Target, a bacterial DUF503 domain-containing protein: MVVGVLKLRFRLFGVASLKEKRKVVKGIIGRIQTHFQAAAAETDLNDLHQSAEVGVTIVGNDARLINSRLDKIVDAVEAWGLAVITESEMEIIHL

Starting nanobody, numbered sequentially along the chain: EVQLVESGGGLVQPGGSLTLSCAASGFTFSGYTLAWYRQAPGKKRELVAGIYVTGSTNYMDSVKGRFTISRDNAKNSVYLQMNSLRAEDTAVYYCAAYPRYPSLGDSNYSYWGQGTLVTVSS

All structures and binding effects described here are computed, and none is measured.

## Mutant 1

Serine 56 becomes aspartate and tyrosine 59 asparagine. Versus the starting nanobody, the first reference, this mutant is predicted to bind far more weakly. The original CDR2 residues only graze target Glu78 and Phe13, respectively, which does not explain why the mutant has no reliable pose.

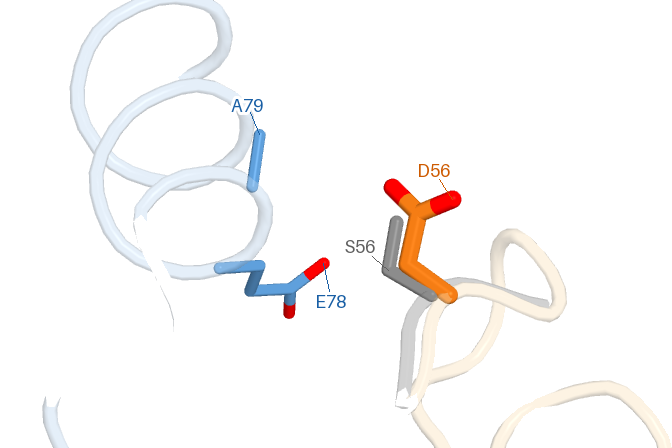
Serine 56 (gray) to aspartate (orange), overlaid on the reference pose, with target Glu78 and Ala79 (blue). The close-ups each come from a single predicted structure, whose polar contacts are dashed; the text counts only contacts that most of the models share.

## Mutant 2

With tyrosine 52 to glutamine, modelled binding is weaker than in the reference. In CDR2, Tyr52 rests against target Glu78 and Ile85 and hydrogen-bonds to the Ala83 and Ile85 backbone. The mutant cannot be placed confidently, suggesting that a flexible amide is no substitute for the ring and its hydroxyl.

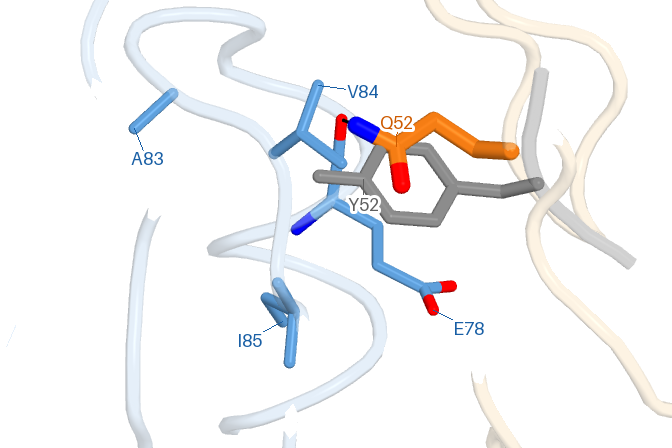
Tyrosine 52 to glutamine, with target Glu78, Ala83, Val84 and Ile85.

## Mutant 3

Carrying tyrosine 101 to histidine and tyrosine 109 to arginine, both in CDR3, the binder is expected to attach more firmly. Tyr101 hydrogen-bonds to target Asp71 and lies against Ser88 and Met90, whereas His101 merely brushes Asp75. Position 109 has no stable contact either way. Binder Pro102 and Leu104 now meet target Ser88 and Met90, so the loop may settle better. This becomes the reference.

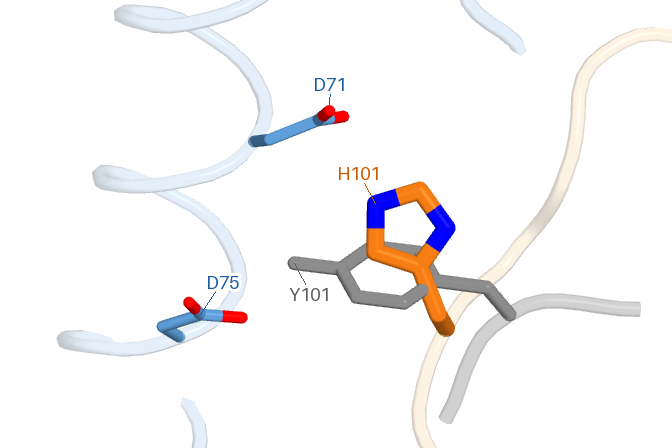
Tyrosine 101 to histidine, old binder overlaid on the new pose, with target Asp71 and Asp75.

## Mutant 4

Modelled with the target, the mutant combining glycine 50 to tryptophan and asparagine 58 to phenylalanine seems a far weaker binder. In CDR2, Gly50 grazes target Phe13, while Asn58 leans on that ring and hydrogen-bonds to the target's Gly81 backbone. No reliable pose emerges, perhaps because the added rings crowd this patch.

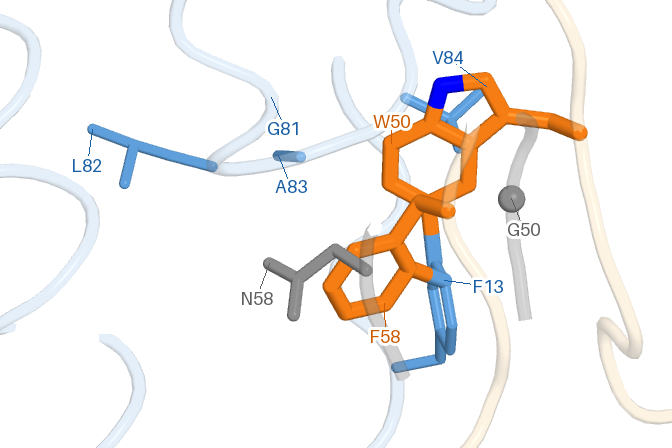
Glycine 50 to tryptophan and asparagine 58 to phenylalanine, with target Phe13, Gly81 and Val84.

## Mutant 5

Against the reference, threonine 33 to tryptophan with tyrosine 98 to histidine loses heavily on predicted binding. In CDR1, Thr33 skims target Glu78 and Val84, whereas Trp33 presses against Val74, Glu78 and Ile85 and hydrogen-bonds to Glu78. In CDR3, His98 keeps target Thr86 but loses Val84. Binder Leu104 and Asn108 also lose contacts, so the added bulk may displace CDR3.

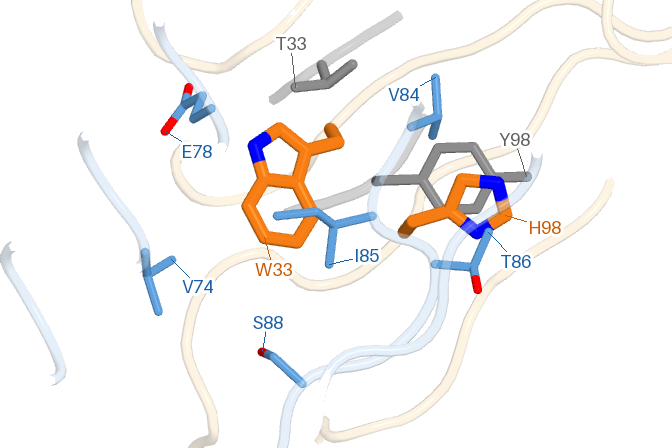
Threonine 33 to tryptophan and tyrosine 98 to histidine, with target Val74, Glu78, Val84, Ile85 and Thr86.

## Mutant 6

For tyrosine 98 to glycine, computed binding worsens sharply. Tyr98 covers Val84 and Thr86 on a target strand. Glycine leaves no dependable pose, plausibly because it removes that packing and loosens CDR3.

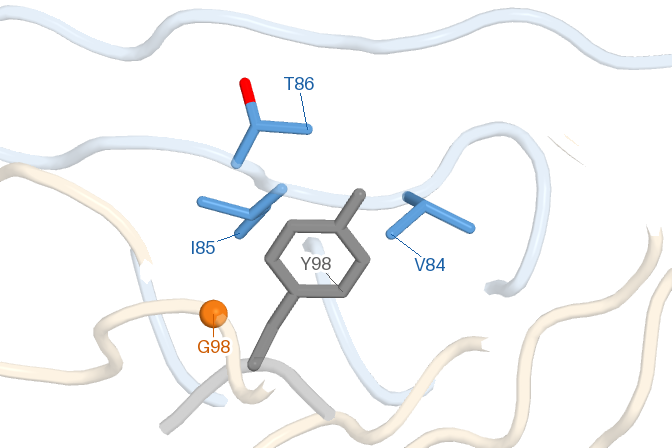
Tyrosine 98 to glycine, with target Val84, Ile85 and Thr86.

## Mutant 7

Versus the reference, glycine 50 to threonine gives a far weaker predicted binder. Gly50 only just reaches target Phe13, and the mutant cannot be docked with confidence. There is probably too little room for a branched side chain.

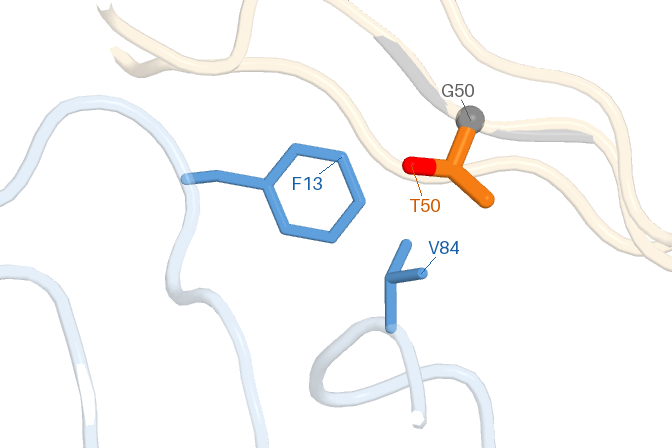
Glycine 50 to threonine, overlaid on the reference pose, with target Phe13 and Val84.

## Mutant 8

With tyrosine 98 to histidine alone, modelled binding is stronger than in the reference. The smaller ring retains target Val84 and Thr86 and may let its neighbours approach: binder Thr33 now packs against target Val84, and binder Ser110 hydrogen-bonds to the target's Thr86 backbone. This implicates Trp33 in the loss for mutant 5. His98 is carried forward.

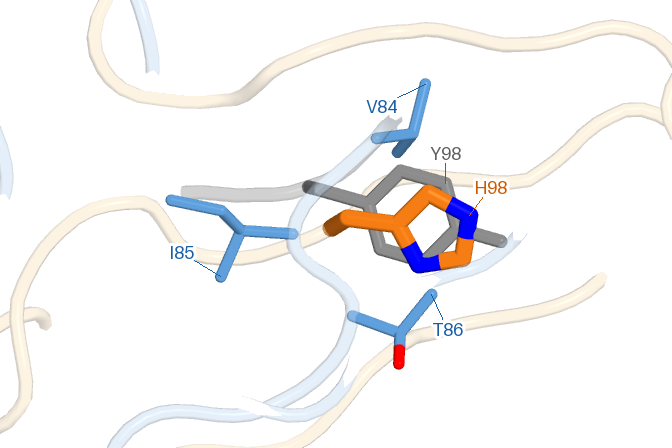
Tyrosine 98 to histidine, with target Val84, Ile85 and Thr86.

## Mutant 9

Carrying threonine 54 to arginine and asparagine 58 to glycine, the binder is expected to hold more firmly. Thr54 has no steady partner, but Arg54 forms a salt bridge with Asp75 on a target helix. Gly58 gives up asparagine's packing and hydrogen bond, only skimming target Phe13 and Gly81. Between them, binder Ser56 gains a hydrogen bond to the target's Glu78 backbone and contact with Ala79. Charge pairing, a resettled CDR2 or both could be responsible. This is the new reference.

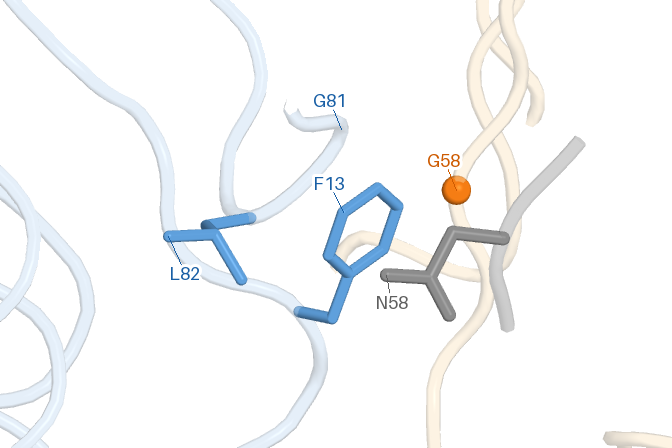
Asparagine 58 to glycine, with target Phe13, Gly81 and Leu82.

## Mutant 10

Modelled in complex, the mutant with arginine 54 to serine and histidine 98 to tyrosine seems about as good a binder. The bridge to target Asp75 disappears, as do binder Ser56's contacts, while Tyr98 restores packing with target Val84. These effects may cancel, although histidine fared better earlier. The reference stays.

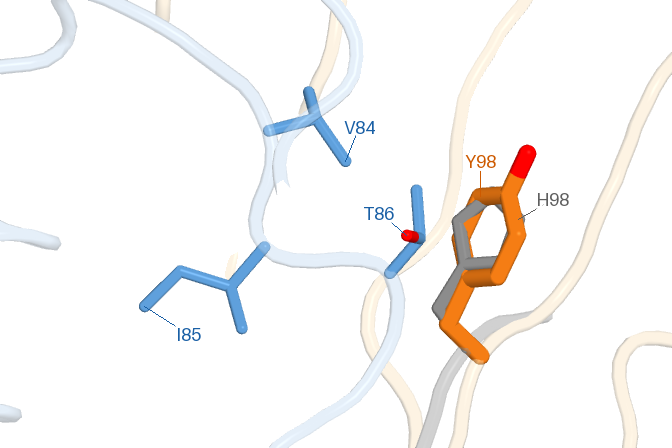
Histidine 98 to tyrosine, with target Val84, Ile85 and Thr86.

## Mutant 11

Against the reference, tyrosine 59 to phenylalanine with proline 99 to serine roughly ties on predicted binding. Before and after, position 59 grazes target Phe13 and CDR3 position 99 grazes target Thr86, consistent with peripheral roles. Neither mutation is kept.

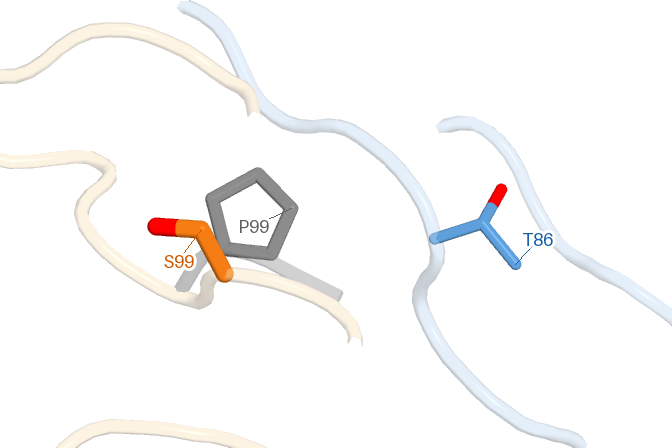
Proline 99 to serine, with target Thr86.

## Mutant 12

For arginine 54 to leucine with proline 99 to valine, computed binding worsens. Uncharged leucine cannot pair with target Asp75, and valine loses proline's faint contact with target Thr86. The missing bridge may matter, but mutant 10 tolerates its loss, so valine could share the blame.

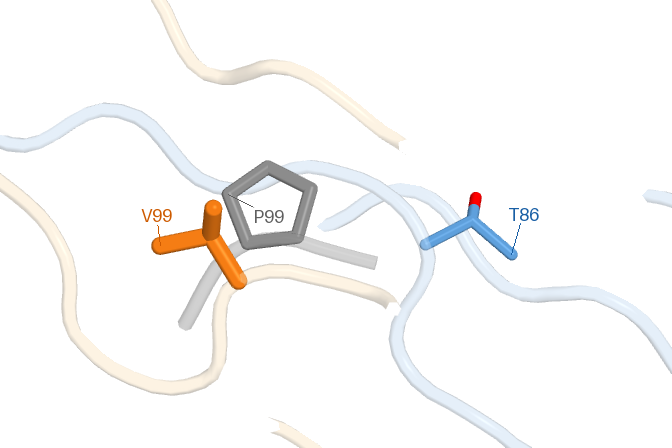
Proline 99 to valine, with target Thr86.

## Mutant 13

Versus the reference, glycine 50 to alanine with proline 102 to glutamate is predicted to be the weaker binder. Ala50 meets target Phe13 more fully, but binder Tyr52 loses its hydrogen bond to target Ile85. Glu102 abandons proline's packing against target Ser88. Either a nudged CDR2 or a looser CDR3 could explain this.

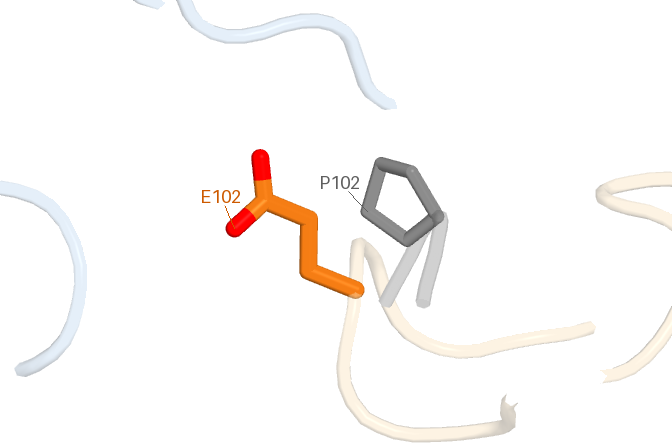
Proline 102 to glutamate, old binder overlaid on the new pose, with no target residue near enough to draw.

## Mutant 14

With glycine 58 to methionine and histidine 101 to arginine, modelled binding is weaker than in the reference. Light contacts become fuller: Met58 lies against target Phe13, Gly81, Ala83 and Val84, and Arg101 against target Ser88 and Met90. However, framework Arg45 and Leu47 lose hydrogen bonds to target Gln50 and Gly14, suggesting that the longer side chains shift the binder.

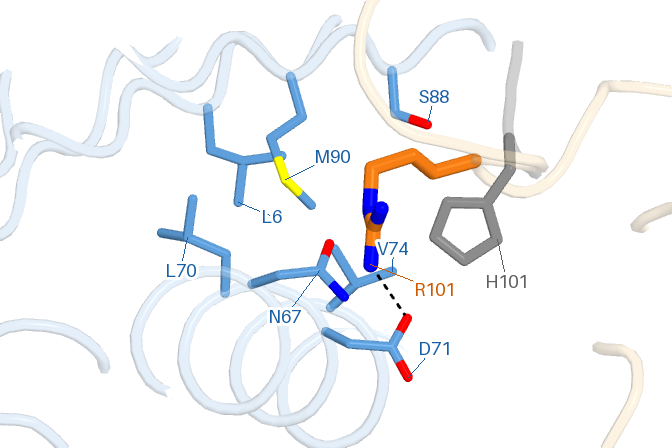
Histidine 101 to arginine, with target residues including Asp71, Ser88 and Met90.

## Mutant 15

Carrying arginine 54 to threonine and histidine 101 to tyrosine, the binder is expected to attach less firmly. Thr54 trades the bridge to target Asp75 for a glancing contact with Glu78, and binder Ser56 loses its hold. Tyr101, like histidine, only brushes target Ser88, apparently offering no compensation.

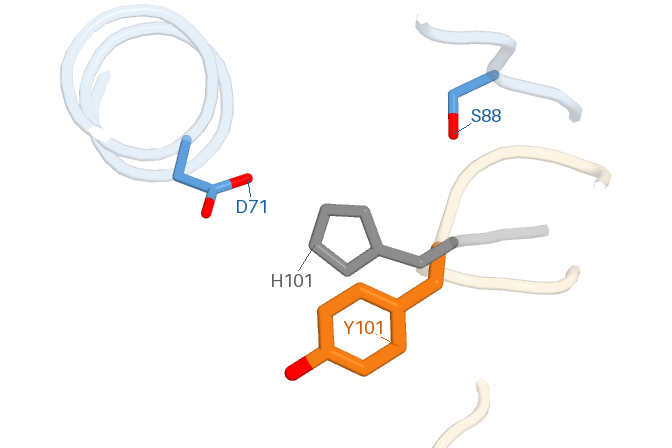
Histidine 101 to tyrosine, with target Asp71 and Ser88.

## Mutant 16

Modelled in complex, the mutant with threonine 33 to leucine and asparagine 108 to histidine seems a far weaker binder. Leu33 sits more fully against target Val84, while His108 in CDR3 loses asparagine's contact with target Glu87. These modest changes do not explain so large a drop.

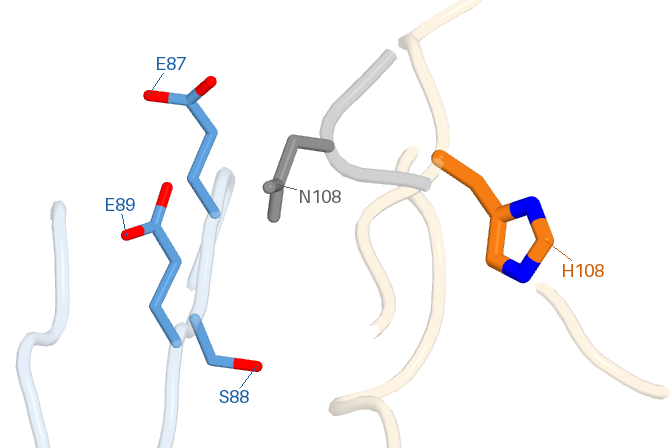
Asparagine 108 to histidine, with target Glu87, Ser88 and Glu89.

## Final design

Mutant 9 is the best overall, with far better predicted binding than the start. It carries Arg54, Gly58, His98, His101 and Arg109.

Final sequence: EVQLVESGGGLVQPGGSLTLSCAASGFTFSGYTLAWYRQAPGKKRELVAGIYVRGSTGYMDSVKGRFTISRDNAKNSVYLQMNSLRAEDTAVYYCAAHPRHPSLGDSNRSYWGQGTLVTVSS

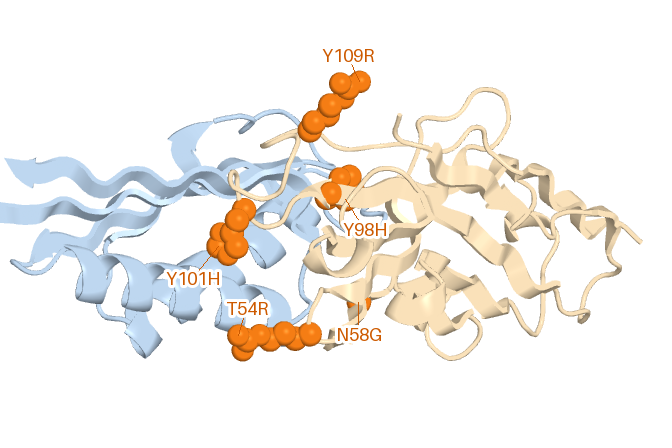
The final complex, with target pale blue, binder pale orange and side chains differing from the start as orange spheres.

## What the target wants

The predictions favor a binder whose framework Tyr37, Arg45, Leu47 and Met60 hold the target stretch from Arg11 to Gly14, though these positions are never varied. Along the target's Val84 to Thr86 strand, they favor rings: tyrosine at binder position 52, which both packs and hydrogen-bonds, and histidine, or in some settings tyrosine, at 98.

The acidic target helix appears to suit positive charge, with binder Arg100 pairing with target Asp75 and Glu78, and binder Arg54 with Asp75, although Arg54 is never tested alone. Binder Pro102 and Asn108 add packing at target Ser88 and Glu87.

The predictions favor keeping binder positions 33 and 50 small, with glycine at 50, and perhaps 58 too, where only paired mutations are available. They disfavor removing the rings at 52 and 98, or adding bulk that gains local contacts at the expense of others.